A binder for this site must fit a surface that mixes charge with exposed backbone. Acidic and basic side chains project from neighbouring helices, and one helix ends in small residues and a loop, leaving peptide groups within reach. Covering such a surface displaces water, so the polar groups that become buried need new partners.

The target is the DNA polymerase beta domain protein region from an unclassified Roseiflexus: MTSVEIRINDVLGAEPGIAAVLLFGSAVRGRLRPDSDIDVATLFEHSAIPGIEERLALRQRLEEAVQRDVDLIVLNDAPTILAFQALRYGRLIACPRPRVYHEFVMRLVTEYADFKRIRKPIEDALIRRSMLQ

The starting binder is a nanobody: EVQLVESGGGLVQPGGSLRLSCVGSGRSISYYLMGWYRQAPGQEPEFLARIASSGRTDYADSVKGRFTISRDLAKSTVYLQMDYLKPEDTAVYYCNAYNNVRDEEAWGQGTQVTVSS

Residues are numbered sequentially along each chain, without an antibody numbering scheme. All structures and binding outcomes here are computer predictions, not measurements. Each variant is built on and compared with the template, meaning the best design so far.

The edit Asn99→Arg, in the binder's CDR3, is predicted to bind far worse. Asn99 hydrogen bonds to the backbone of target Asp10 and rests against Gly13. With arginine, no reliable binding arrangement emerges. A long, charged side chain probably cannot fit where the short amide approaches the helix so closely.

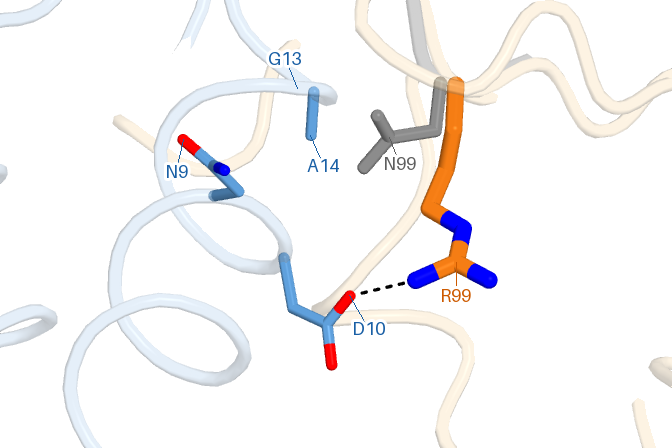
Asn99→Arg near target Asn9, Asp10, Gly13 and Ala14, with the old side chain gray, the new one orange and target residues blue. Each close-up shows one of several predicted models, with close polar atoms joined by dashes; only those that persist from model to model count as bonds in the text.

Leu33→Gly, in CDR1, brings a large predicted loss. The leucine lies against target Ala14 and Pro16, a natural match between nonpolar groups. The glycine variant cannot be placed with confidence, so the explanation is an inference: removing the side chain gives up that contact and may also loosen the binder's backbone.

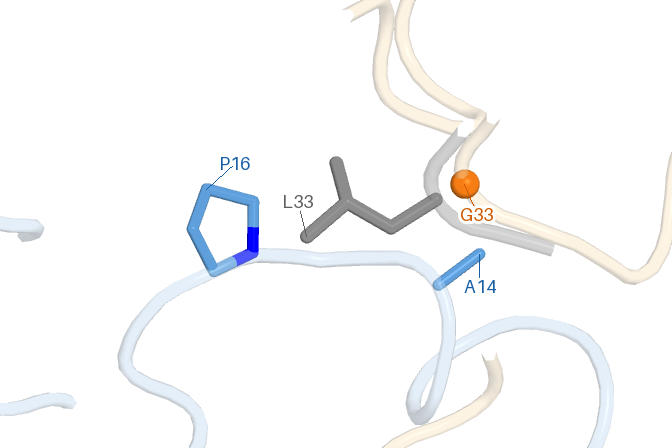
Leu33→Gly beside target Ala14 and Pro16.

With Tyr32→Phe, also in CDR1, predicted affinity is essentially unchanged. Either ring only grazes target Ala14, so the hydroxyl appears to contribute little. Elsewhere, binder Val101 trades contact with target Ala94 for Ile18. The template keeps tyrosine.

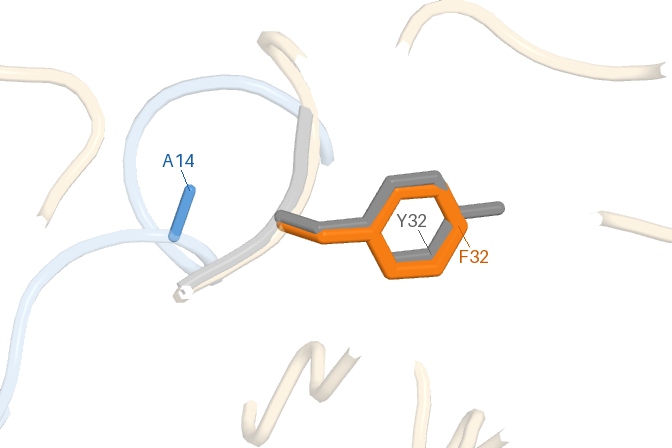
Tyr32→Phe near target Ala14.

Together, the CDR3 edits Arg102→Lys and Asp103→Asn are predicted to bind better. Lysine preserves the salt bridge to target Asp10 and also lies against that residue, while position 103 has no consistent target contact before or after. Binder Asn100 gains hydrogen bonds to the backbone of target Gly13 and Glu15, although binder Ser53 loses one to Arg61. Removing a negative charge may suit this acidic part of the target, but the variant cannot apportion credit. Both edits enter the template.

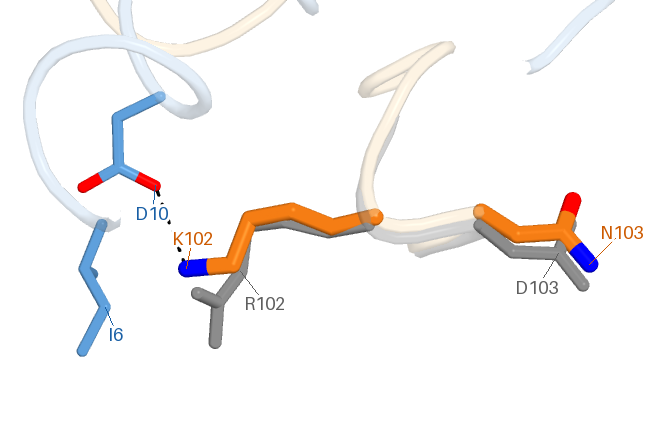
Arg102→Lys and Asp103→Asn, shown with target Ile6 and Asp10.

Asn100→Gln, in CDR3, is predicted to destabilize the complex. Both residues pair their backbone with that of target Gly13, hydrogen bond to the Glu15 backbone and touch Ile18. Glutamine gives up the side-chain bond to the Gly13 backbone and reaches target Arg97 instead. The extra methylene may place the amide less comfortably in this loop, though the contacts alone do not settle the cause.

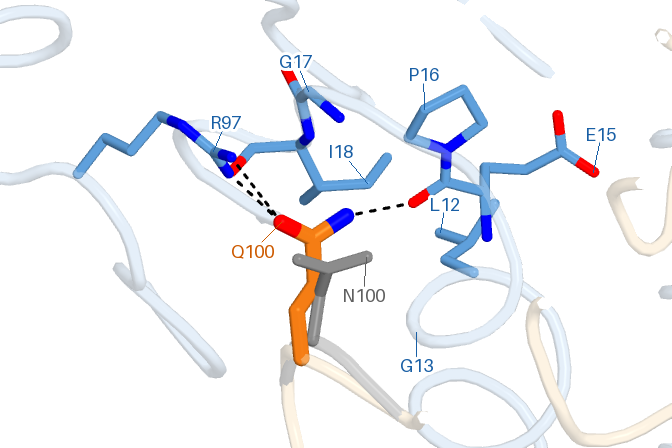
Asn100→Gln among target Gly13, Glu15, Ile18 and Arg97.

Combining Arg27→Ser with Tyr32→Lys in CDR1 decreases predicted affinity sharply. In the template, Arg27 forms a salt bridge with target Asp10, and Tyr32 only brushes Ala14. The variant yields no dependable model of the complex. Losing the salt bridge is a plausible cause, but so is replacing an aromatic ring that may support the loop, and the two cannot be separated.

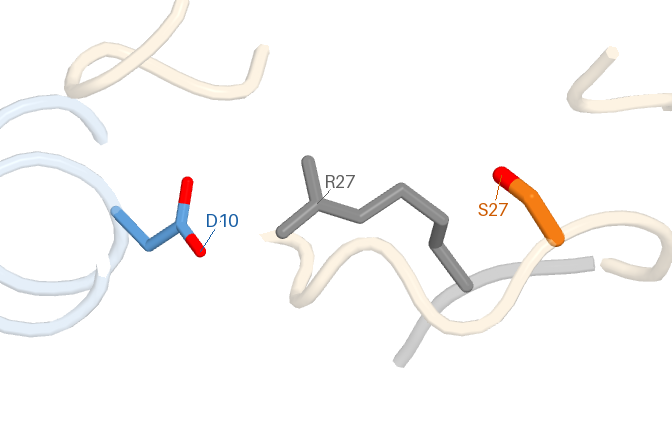
Arg27→Ser near target Asp10, with the variant laid onto the earlier design's pose.

Tyr98→Lys, in CDR3, gives a predicted gain. Tyrosine makes only glancing contact with target Gly13, and lysine is similarly peripheral to Gly13 and Ala14. Binder Asn100 even loses some contact with Gly13 and Ile18, including its side-chain hydrogen bond to the Gly13 backbone, so the contacts do not explain the result. Added positive charge or a change in loop shape might contribute. Lys98 is carried forward.

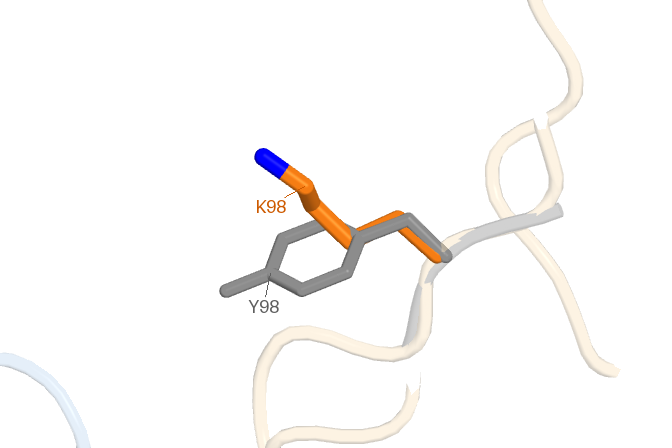
Tyr98→Lys, with no target residue close enough to be drawn.

The Asn99→Ala variant is predicted to bind worse. Alanine cannot supply the hydrogen bond to the backbone of target Asp10, and it scarcely reaches Gly13. Binder Asn100 recovers its contacts with Gly13, and binder Ser30 gains a backbone hydrogen bond to target Arg61, without making up the difference. Taken with the arginine result, this suggests that position 99 needs both compact size and a well-placed polar group.

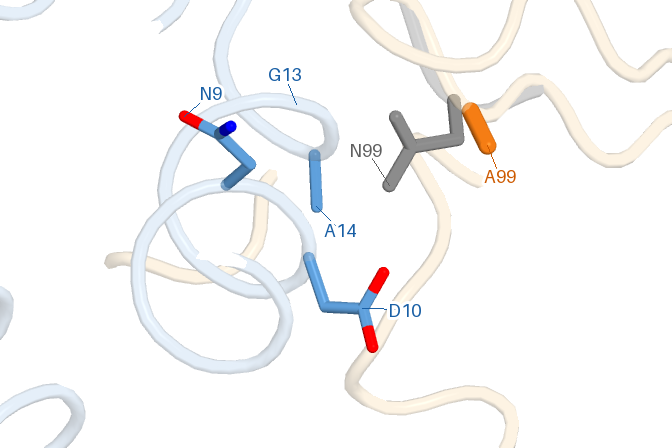
Asn99→Ala near target Asn9, Asp10, Gly13 and Ala14.

Reversing an earlier edit with Lys102→Arg leaves predicted binding about the same. Either side chain forms the salt bridge with target Asp10, so the charge seems to matter more than the group carrying it. This hints that Asp103→Asn contributed to the earlier paired gain, although the template has since changed at position 98. Lysine stays.

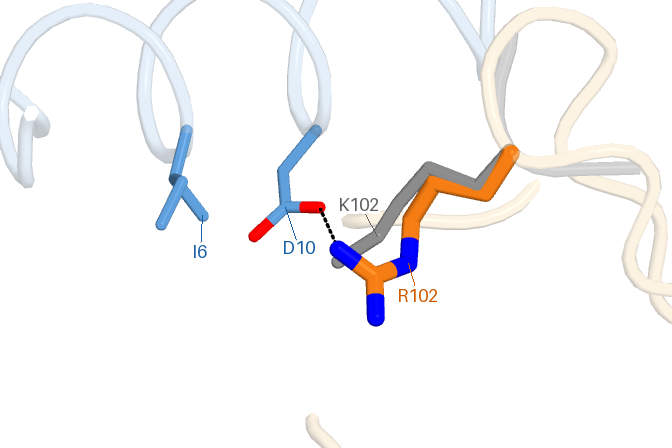
Lys102→Arg, shown with target Ile6 and Asp10.

Ser54→His in CDR2, made with Asn99→Ser in CDR3, is predicted to destabilize the complex greatly. Ser54 hydrogen bonds to target Glu15 through both backbone and hydroxyl. Histidine keeps only the side-chain bond and shifts its contact from target Leu58 toward Ala57. Nearby, binder Ser53 exchanges its backbone bond to Glu15 for a side-chain one, and binder Arg50 and Ala52 lose contact with Pro16 and Glu15, respectively. A new salt bridge from binder Arg56 to target Glu54 does not compensate. Meanwhile Ser99, like alanine, fails to bond to the Asp10 backbone. Both edits may therefore share in the loss.

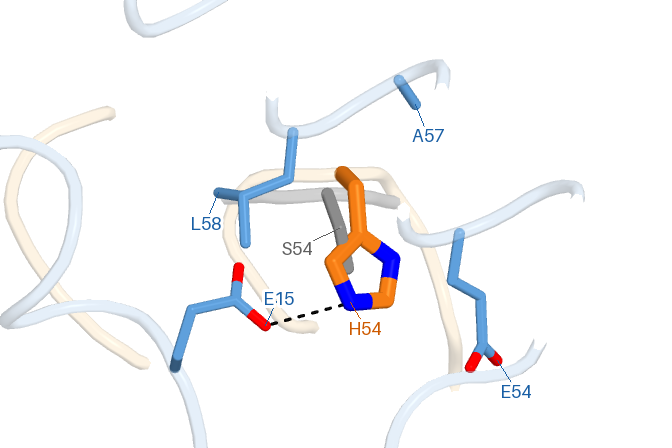
Ser54→His among target Glu15, Glu54, Ala57 and Leu58.

Val101→Ala, in CDR3, has no appreciable effect on predicted affinity. Valine touches target Asn9, Gly13, Ala94 and Pro96, whereas alanine retains only Asn9. Binder Asn100 also loses its bond to the Glu15 backbone. New hydrogen bonds, from binder Asn99 to the Asn9 backbone and from the Ser30 backbone to target Arg61, may offset these losses. The template keeps valine.

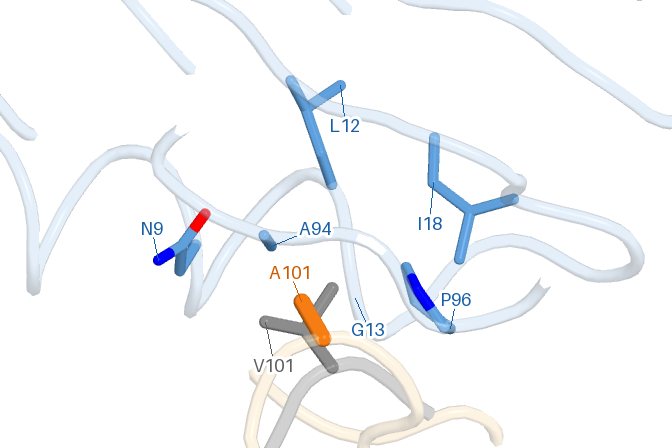
Val101→Ala facing target Asn9, Gly13, Ala94 and Pro96.

Predicted affinity decreases with Arg56→Asn in CDR2. Arginine extends along target Pro16 and Glu54 and hydrogen bonds to the backbone of Ala48. Asparagine keeps only the contact with Glu54. It is a capable hydrogen bond donor, but it appears too short to span the distance to Ala48, and it brings no positive charge to this acidic neighbourhood.

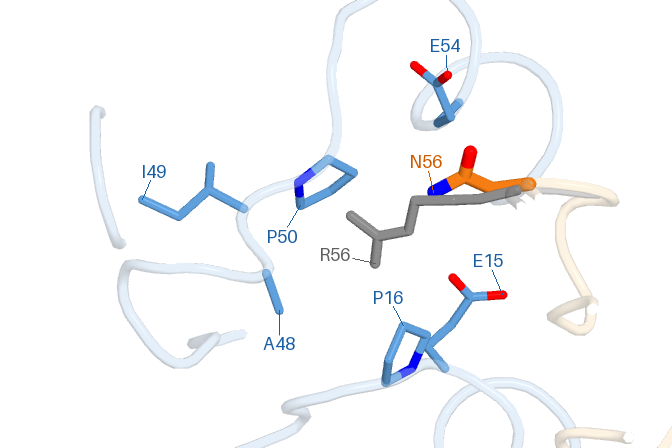
Arg56→Asn near target Pro16, Ala48 and Glu54.

Val101→Ile is predicted to stabilize the complex. Isoleucine keeps valine's contacts with target Asn9, Gly13, Ala94 and Pro96 and extends to Leu12 and Ile18. These residues line a largely nonpolar hollow where helix, loop and strand meet. Valine may fill it too incompletely to offer much over alanine, while the extra carbon reaches its hydrophobic lining. Ile101 joins the template.

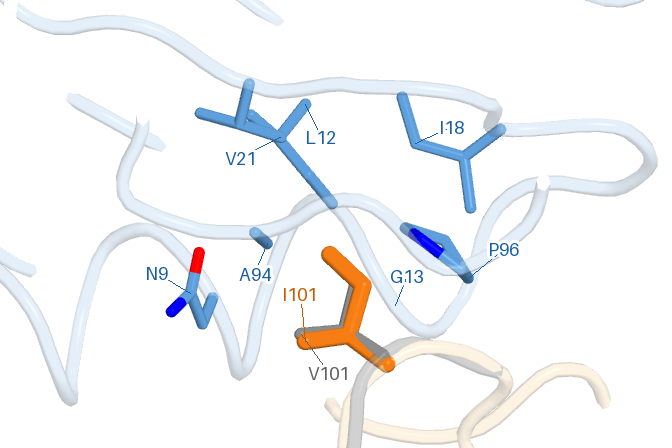
Val101→Ile among target Asn9, Leu12, Gly13, Ile18, Ala94 and Pro96.

At the same position, Ile101→Gly produces a large predicted loss. Glycine leaves the hollow empty, with only faint contact to target Gly13, Ala94 and Pro96. Binder Asn100 loses its bond to the Glu15 backbone, and binder Ser54 its contact with target Glu54. Since alanine was tolerated in place of valine, glycine's flexibility may add to the cost of losing isoleucine's hydrophobic surface.

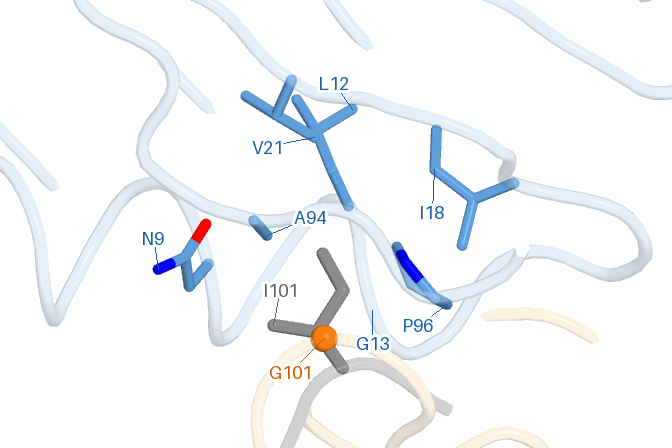
Ile101→Gly among target Asn9, Leu12, Gly13, Ile18, Ala94 and Pro96.

Tyr31→Phe, in CDR1, is predicted to bind about as well as the template. Both rings rest against target Asp10 and Val11. The contact thus appears to come from the ring, with the hydroxyl dispensable. Tyrosine is retained.

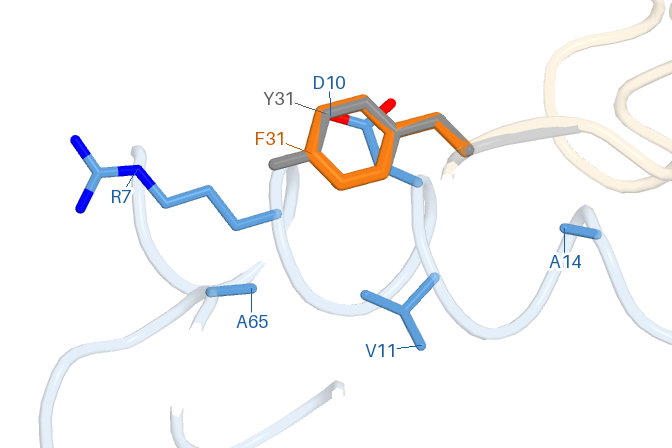
Tyr31→Phe beside target Asp10 and Val11.

With Ser30→His in CDR1 and Ala52→Ile in CDR2, the binder is predicted to bind far worse. Histidine hydrogen bonds to target Arg61, which serine hardly contacts in the template. Isoleucine meets target Pro16, whereas alanine sat against Glu15. Binder Ser53 gains side-chain bonds to Glu15 and Arg61 but loses its backbone bonds to Ala14 and Glu15, and binder Leu33 parts from Ala14. The bulkier residue at 52 may push CDR2 out of register, although the paired edits leave this uncertain.

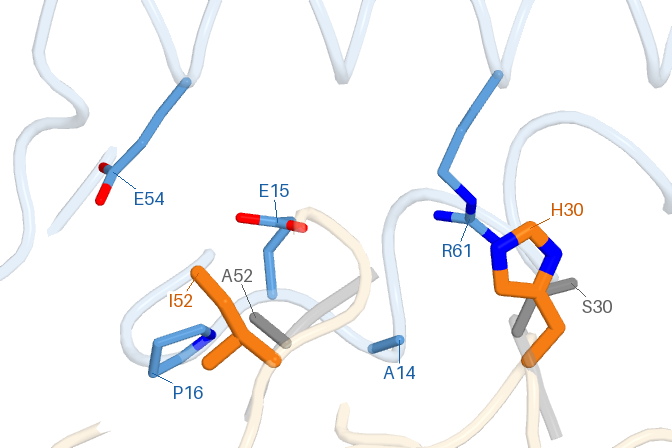
Ala52→Ile and Ser30→His, shown with target Ala14, Glu15, Pro16 and Arg61.

Ala52→Asp alone is predicted to destabilize the complex severely. It puts a carboxylate close to that of target Glu15, where like charges should repel. Aspartate contacts Pro16, and binder Arg50 loses its own contact with that proline. Ser53 again gives up its backbone bonds to target Ala14 and Glu15. That the same bonds vanish with isoleucine suggests that size matters here as well as charge.

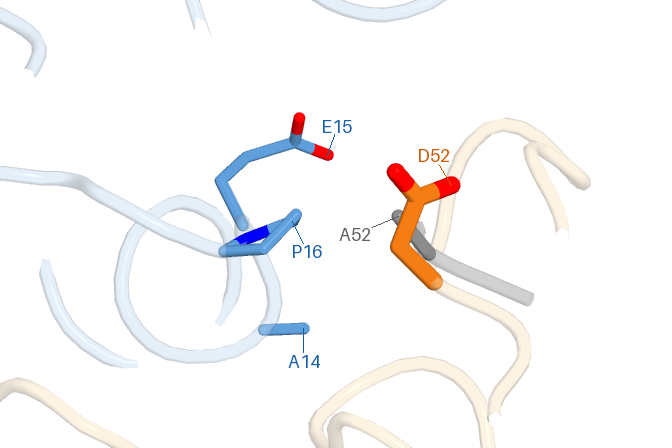
Ala52→Asp near target Ala14, Glu15 and Pro16.

The best design carries Tyr98→Lys, Val101→Ile, Arg102→Lys and Asp103→Asn, all in CDR3. It is predicted to bind far better than the starting nanobody, with a confidently modelled interface.

Its sequence is: EVQLVESGGGLVQPGGSLRLSCVGSGRSISYYLMGWYRQAPGQEPEFLARIASSGRTDYADSVKGRFTISRDLAKSTVYLQMDYLKPEDTAVYYCNAKNNIKNEEAWGQGTQVTVSS

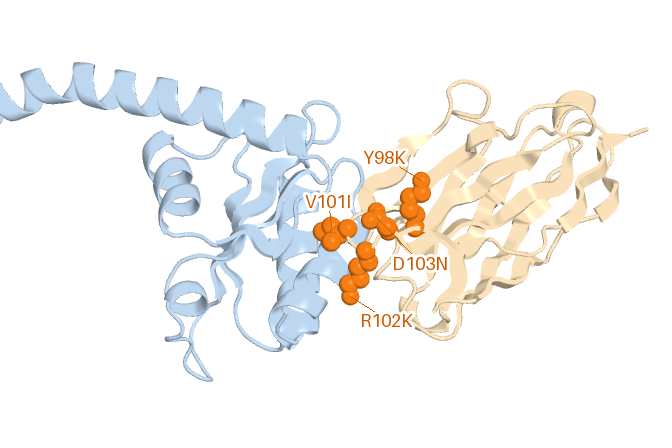
The whole final complex, with the target pale blue, the binder pale orange and side chains that differ from the start as orange spheres.

The predictions favor a binder that follows the target's backbone closely from Asp10 to Pro16. On the binder, asparagines at 99 and 100 supply compact hydrogen bonding groups, while Ala52, Ser53 and Ser54 let CDR2 approach target Ala14 and Glu15 with its own backbone. Nonpolar contact comes from Leu33 against target Ala14 and Pro16, from either tyrosine or phenylalanine at 31, and from Ile101, the best residue tried in the hollow beside target Leu12 and Ile18. Target Asp10 is matched by binder Arg27 and by lysine or arginine at 102, and the long Arg56 reaches the target's Ala48 backbone. At the margin, the predictions favor Lys98 and possibly a neutral residue at 103, for reasons less clear.

They disfavor glycine at 33 or 101, a longer amide at 100, a short one at 56, and the replacements tried for Asn99. They also argue against negative charge at 52 and, more tentatively, bulk at 52 or 54, where new side-chain contacts do not appear to repay the loss of backbone hydrogen bonds.